Q: What are the two sequences?

A: The target is the Streptomyces ECF RNA polymerase sigma factor SigJ, possibly just one domain: MSKVEEFEELRPLLFSIAYRILGSVGEAEDAVQETWLRFDTSATRPVSAKGFLSATVTRIAIDVLRSARVRREKYVGPCCPSRS

The starting binder is a 93-residue minibinder: DSDDELEELLRRFEQGYDEFAEKLAKIKRERHKQFLNMLFDIFLDEFLELPNDPDVTKDQLQRWVKDGLEFYKEVIEELPEIEEEEEEEEEEQ

Predicted starting complex, target first:
Amino acid sequence: MSKVEEFEELRPLLFSIAYRILGSVGEAEDAVQETWLRFDTSATRPVSAKGFLSATVTRIAIDVLRSARVRREKYVGPCCPSRS
Amino acid sequence: DSDDELEELLRRFEQGYDEFAEKLAKIKRERHKQFLNMLFDIFLDEFLELPNDPDVTKDQLQRWVKDGLEFYKEVIEELPEIEEEEEEEEEEQ
Repeated sequence: MSKVEEFEELRPLLFSIAYRILGSVGEAEDAVQETWLRFDTSATRPVSAKGFLSATVTRIAIDVLRSARVRREKYVGPCCPSRS
Repeated sequence: DSDDELEELLRRFEQGYDEFAEKLAKIKRERHKQFLNMLFDIFLDEFLELPNDPDVTKDQLQRWVKDGLEFYKEVIEELPEIEEEEEEEEEEQ
């Protein structure tokens, strides 16, 4: 089974995960797309695609939540690490 | 011996979930509780299926369970903090 076929079979699950974290269809779709990019560019196939992709989309979705907060902190804070 | 290792890994995974029960109770959004339950079920289902895959070694399975447990711990520790910050912002507005 190709990476594309594996991912497409799991896409509904990944969307469900991301949506439950984010509460936003657009943000969940973005997280799923970023998950695909990491899977597609990975040199090594994981022993469990389902487990790997589920963990990956979760991290991306959590990071999206944190990024909204970081944007607010960055706006009011001084220099942030991302400028380096 | 193979069966003993799988039983130990399952116990560790289930104990990790039970150990986080207090933190899970702090999760306020039903969506996030549903997510954590889904994640647990995904990892448990994979745990039950991976031993049947002839290409998966015991070391790979053990690493997979260990990595999954550590990941689950990270998520369940982060989510309550994010929820509290969101809640505070909503009250201020």

Q: Where do they meet?

A: The binder's second and third helices cover a mostly helical site. The target offers hydrophobic side chains such as Ile17, Ile21 and Ile62, a loop bearing Val47 and Ser48, and arginines at 20, 59, 66, 69 and 72. All structures and outcomes here are computed predictions, not measurements.

Q: The first round puts phenylalanine in place of the binder's Leu39, which grazes target Ser54 and Thr58, and glutamine in place of Glu89, which pairs with target Arg72. What happens to engagement?

A: It probably weakens. Phe39 rests on target Ala55, and Gln89 hydrogen-bonds to Arg72. Either the added bulk or the lost charge pair could be responsible.

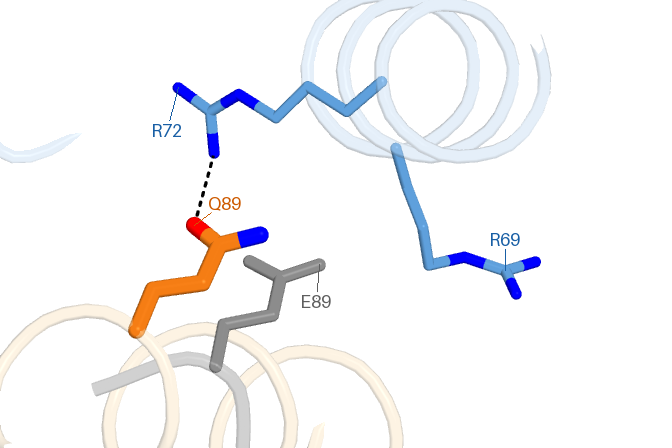
Glutamine in place of Glu89 near target Arg69 and Arg72, with the old side chain gray, the new one orange and target residues blue. Here and below, any dashes link polar atoms that lie close in one sampled model; only those that persist from model to model count as bonds in the text.

Q: Take isoleucine in place of Trp64, which touches target Ser48, and tyrosine in place of Phe71, which lies against target Ala55, Thr58 and Arg59. Is affinity gained or lost?

A: A large loss is predicted. Ile64 meets target Val47 instead, while Tyr71 hydrogen-bonds to Ala55's backbone and leaves Arg59. Losing the ring at 64 may matter, but the two effects are inseparable.

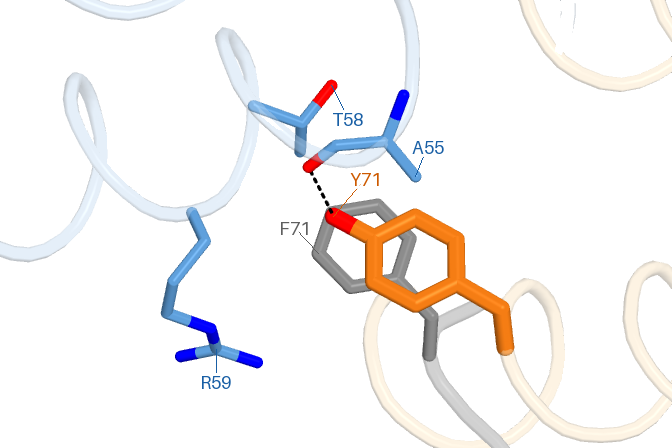
Tyrosine in place of Phe71, with target Ala55, Thr58 and Arg59.

Q: Next come proline in place of Arg31, alanine in place of Phe35 and phenylalanine in place of Trp64. On the target, Arg31 touches Gly23 and Arg20, bonding to the latter's backbone; Phe35 touches Ile17, Arg20, Ile21 and Thr58; and Trp64 touches Ser48. Does this reduce affinity?

A: No, predicted affinity rises, making this the current lead. Pro31 keeps Arg20, Ala35 keeps Ile21, and Phe64 spans Val47 and Ser48. The binder's Glu78 and Leu79 now reach target Ile62, though Glu78 nears the like-charged Asp63. Smaller side chains may let the helices settle differently.

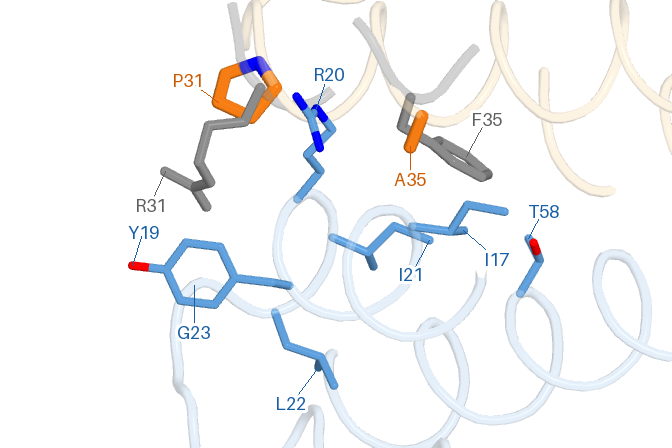
Proline in place of Arg31 and alanine in place of Phe35, with target residues including Ile17, Arg20 and Ile21.

Q: What should arginine in place of the binder's Tyr17, a first-helix residue with no stable target contact, do to engagement?

A: Probably strengthen it, and the substitution joins the current lead. Arg17 makes no stable contact either, so the interface offers no explanation.

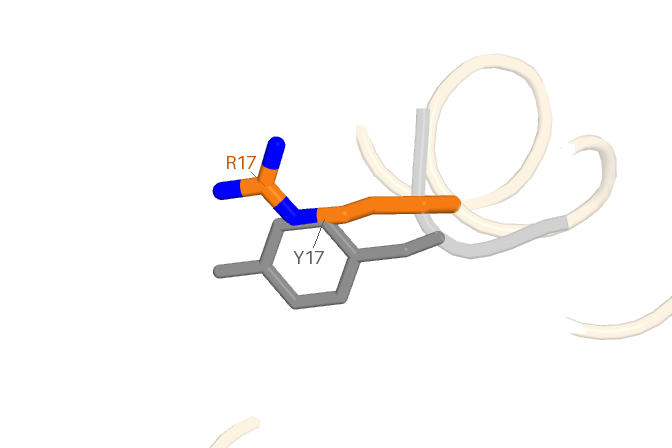
Arginine in place of Tyr17, with no target residue near enough to draw.

Q: Consider glutamine in place of Phe71, arginine in place of Glu81 and lysine in place of Glu86. Phe71 covers target Ala55, Thr58 and Arg59, Glu81 has no lasting partner, and Glu86 touches target Arg69. Gain or loss?

A: Neither; predicted affinity is about conserved, and the current lead stays. Gln71 hydrogen-bonds to Arg59, which loses its salt bridge to binder Glu78. Arg81 stays free, and Lys86 touches Arg69 near positive target Arg72. Gains and losses may cancel.

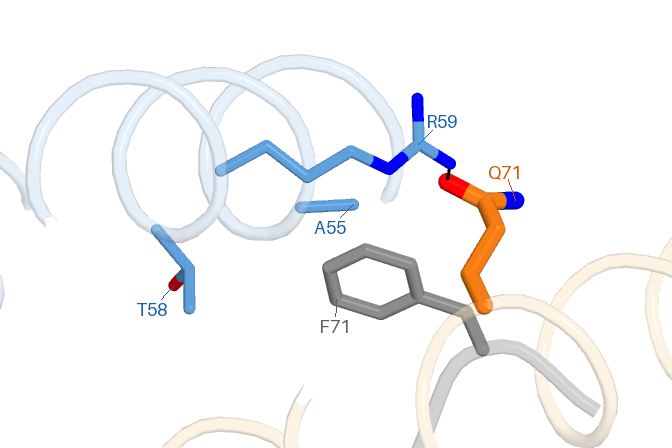
Glutamine in place of Phe71, with target Ala55, Thr58 and Arg59.

Q: Does alanine in place of Glu85, which bridges to target Arg66 and Arg69, reduce affinity?

A: No, the prediction barely moves, and Glu85 is kept. Ala85 still touches Arg69. Neighboring binder glutamates may make these salt bridges dispensable.

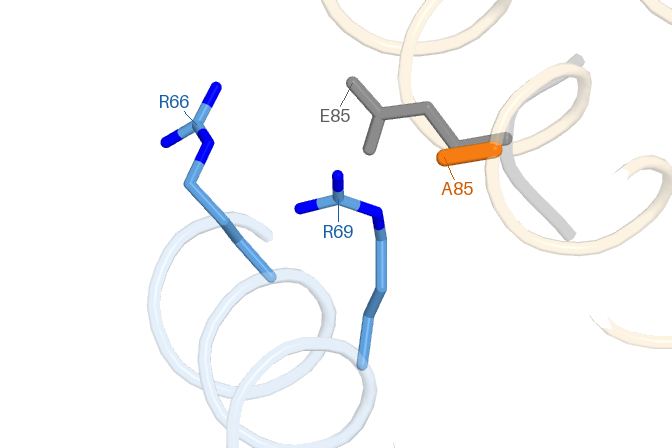
Alanine in place of Glu85, with target Arg66 and Arg69.

Q: Predict the effect of arginine in place of Glu46, which hydrogen-bonds to target Ser48 and lies against Lys50, with tryptophan in place of the uninvolved Glu81.

A: Probably much weaker engagement. Arg46 bonds to target Val47's backbone and touches Ser48 but leaves Lys50. Trp81 lies on target Arg66 and Arg69, and binder Glu78 loses its bridge to Arg59. Removing two acids may suit this positive surface poorly.

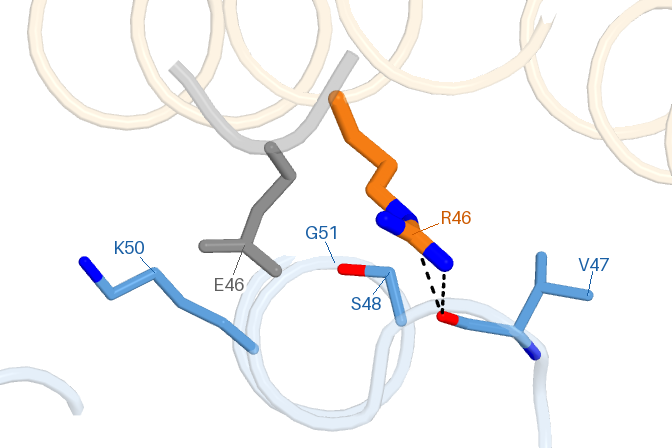
Arginine in place of Glu46, with target Val47, Ser48 and Lys50.

Q: Now arginine in place of Met38, serine in place of Leu79 and arginine in place of Glu86, which touch target Arg20, Ile62 and Arg69 respectively. Does affinity rise or fall?

A: It is predicted to fall. Arg38 shifts to target Leu13, Ser79 only brushes Ile62, and Arg86 loses contact. Thinner hydrophobic cover and extra positive charge are both plausible causes.

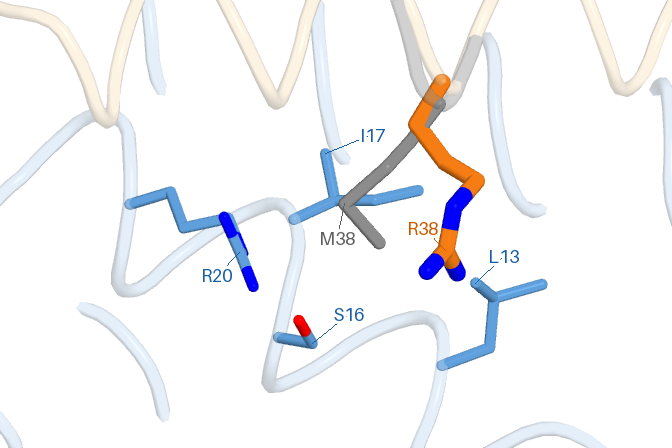
Arginine in place of Met38, with target Leu13, Ser16, Ile17 and Arg20.

Q: Does aspartate in place of Glu86, again starting from its contact with target Arg69, lower affinity?

A: No, modelled affinity holds, and the current lead is unchanged. Asp86 keeps Arg69 and bridges to target Arg72, but an extra charge pair here seems worth little.

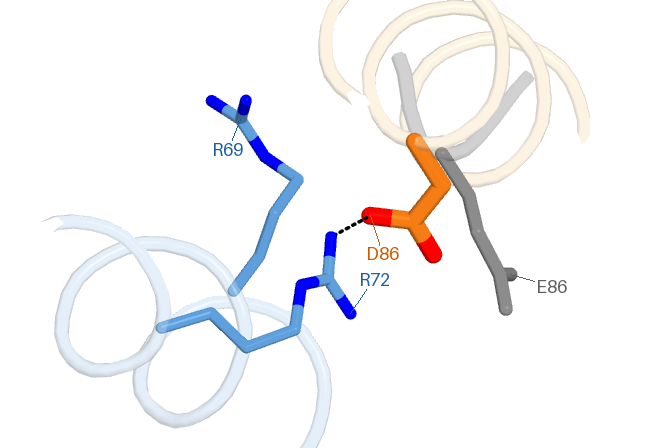
Aspartate in place of Glu86, with target Arg69 and Arg72.

Q: How does engagement respond to tyrosine in place of Phe64, which spans target Val47 and Ser48, and serine in place of Gly68, which has no steady partner?

A: It probably strengthens, and both enter the current lead. Tyr64 touches only Val47, Ser68 has no steady partner either, and binder Val56 leaves Val47. The contacts don't explain the gain.

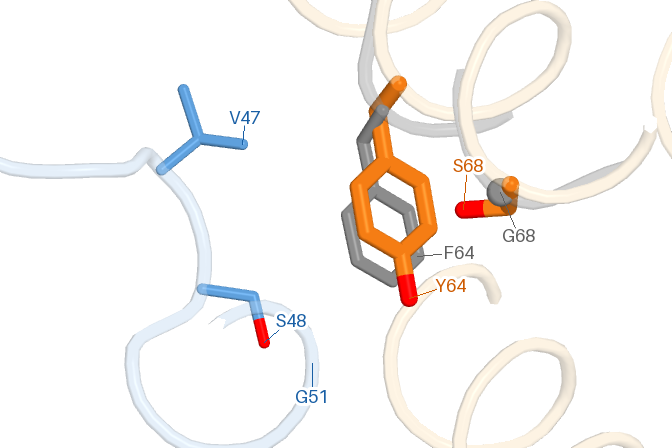
Tyrosine in place of Phe64 and serine in place of Gly68, with target Val47, Ser48 and Gly51.

Q: Does glutamine in place of Met38, which rests on target Arg20, gain or lose affinity?

A: Neither, by prediction, so Met38 remains. Gln38 touches target Leu13 and Ile17 and hydrogen-bonds to Ser16 and Arg20, while binder Gln34 loses its bond to Arg20. One polar contact may simply displace another.

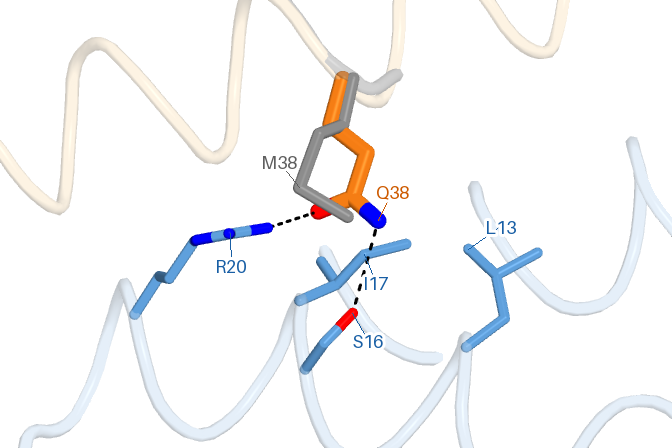
Glutamine in place of Met38, with target Leu13, Ser16, Ile17 and Arg20.

Q: Take leucine in place of Ile42, tyrosine in place of Glu78 and valine in place of Ile82. On the target, Ile42 touches Leu13, Lys50 and Ser54; Glu78 touches Ile62 and bridges to Arg59 and Arg66; and Ile82 touches Leu65 and Arg66. Is affinity reduced?

A: Yes, in the prediction. Leu42 and Val82 keep the same partners, whereas Tyr78 lies on Ile62 and Arg66 without either salt bridge. That loss is a likely contributor, though not isolated.

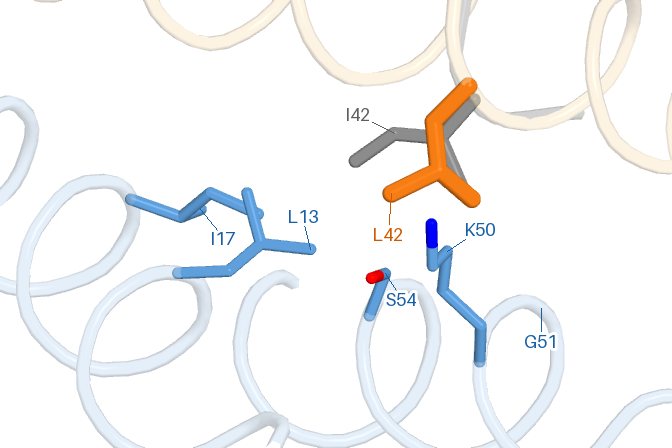
Leucine in place of Ile42, with target residues including Leu13, Lys50 and Ser54.

Q: What follows for engagement from methionine in place of Leu36, which makes no regular target contact?

A: Probably no change, and Leu36 stays. Met36 skims target Ile21 and Thr58, perhaps too lightly to matter.

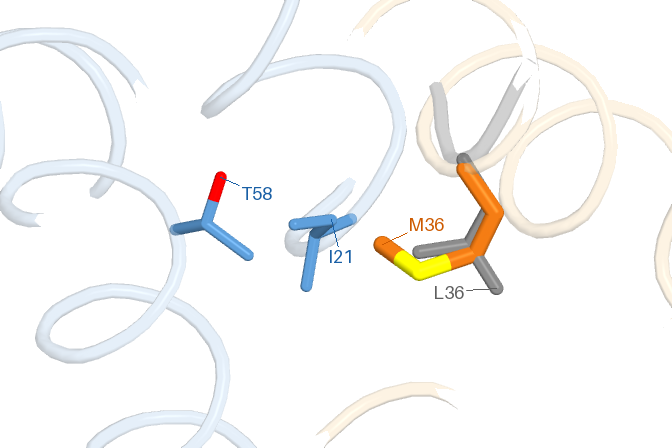
Methionine in place of Leu36, with target Ile21 and Thr58.

Q: And phenylalanine in place of Tyr64, which touches target Val47: gain or loss?

A: Predicted affinity is conserved, so Tyr64 stays. Phe64 touches both Val47 and Ser48. The hydroxyl seems unnecessary, which points to Ser68 as the source of the earlier gain, perhaps because serine favors a helix more than glycine does.

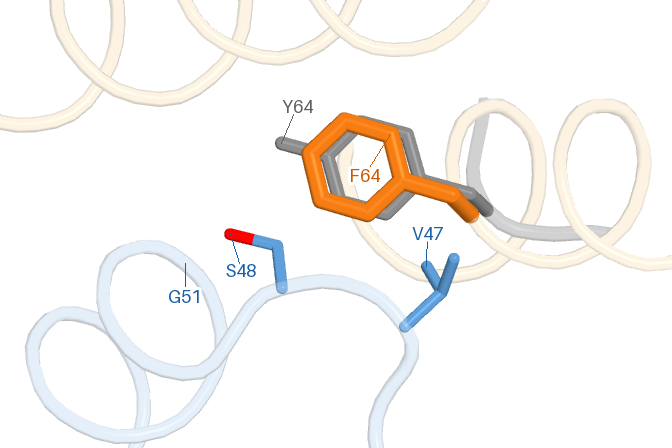
Phenylalanine in place of Tyr64, with target Val47, Ser48 and Gly51.

Q: Do tyrosine in place of Leu50 and glycine in place of Tyr64, both contacts of target Val47, reduce affinity?

A: Yes, the predicted drop is large. Tyr50 hydrogen-bonds to target Ser48 and Val47's backbone, but Gly64 loses contact. Glycine may leave a gap and loosen the helix, though Tyr50 could share the blame.

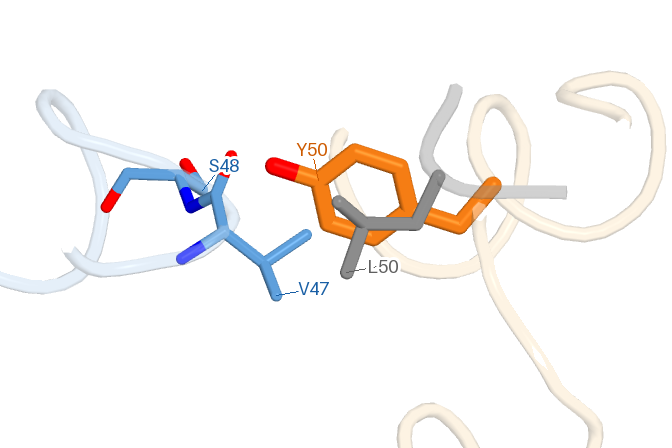
Tyrosine in place of Leu50, with target Val47 and Ser48.

Q: Consider leucine in place of Gln34, tyrosine in place of Ala35 and arginine in place of Phe71. On the target, Gln34 hydrogen-bonds to Arg20, Ala35 touches Arg20 and Ile21, and Phe71 covers Ala55, Thr58 and Arg59. What happens to engagement?

A: Probably it is far weaker. No reliable bound arrangement emerges, so new contacts are unknown. Crowding at 35 or repulsion between Arg71 and target Arg59 might contribute.

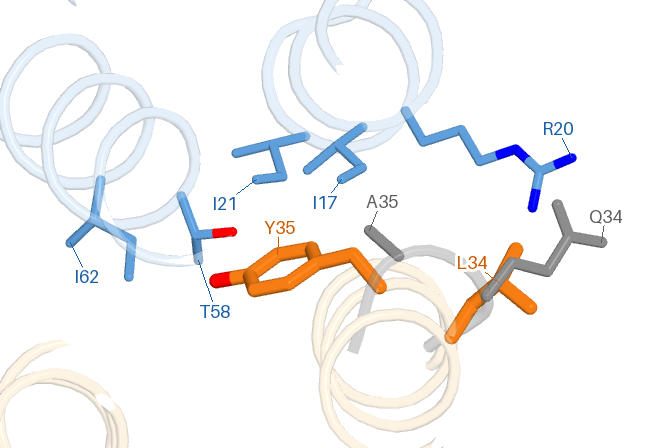
Tyrosine in place of Ala35 and leucine in place of Gln34, with target residues including Ile17, Arg20 and Ile21.

Q: Which design comes out best?

A: The one carrying Arg17, Pro31, Ala35, Tyr64 and Ser68. It is predicted to bind far better than the start, with a confidently modelled interface: DSDDELEELLRRFEQGRDEFAEKLAKIKREPHKQALNMLFDIFLDEFLELPNDPDVTKDQLQRYVKDSLEFYKEVIEELPEIEEEEEEEEEEQ

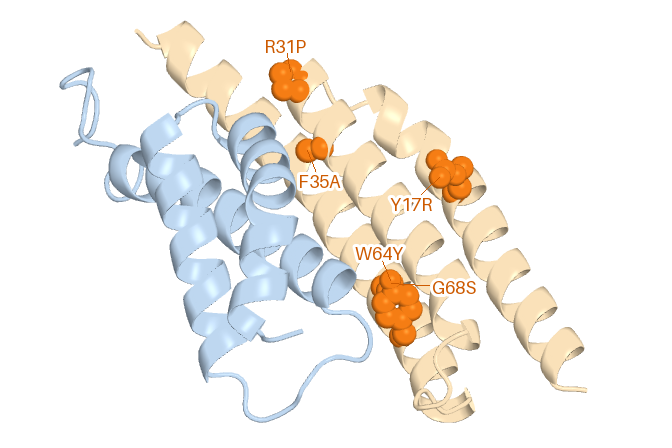
The final complex, with the target pale blue, the binder pale orange and side chains that differ from the start as orange spheres.

Q: So what does this target want?

A: The predictions favor compact binder residues at 31 and 35 against target Arg20 and Ile21, and an aromatic ring at 64 beside target Val47. The best design also keeps hydrophobic Leu39, Ile42, Phe43, Leu50, Phe71 and Ile82 along the interface, Glu46 by target Ser48 and Lys50, and Glu78 between target Arg59 and Arg66. Binder Arg17 and probably Ser68 help without steady contact, while 36, 85 and 86 tolerate some change, and 38 accepts glutamine.

The predictions disfavor designs that lose the ring at 64, lose the acid at 46 or 78, or put arginine at 38 or 71, although each of these comes bundled with other substitutions. Extra hydrogen bonds or salt bridges alone are no assurance of stronger predicted binding.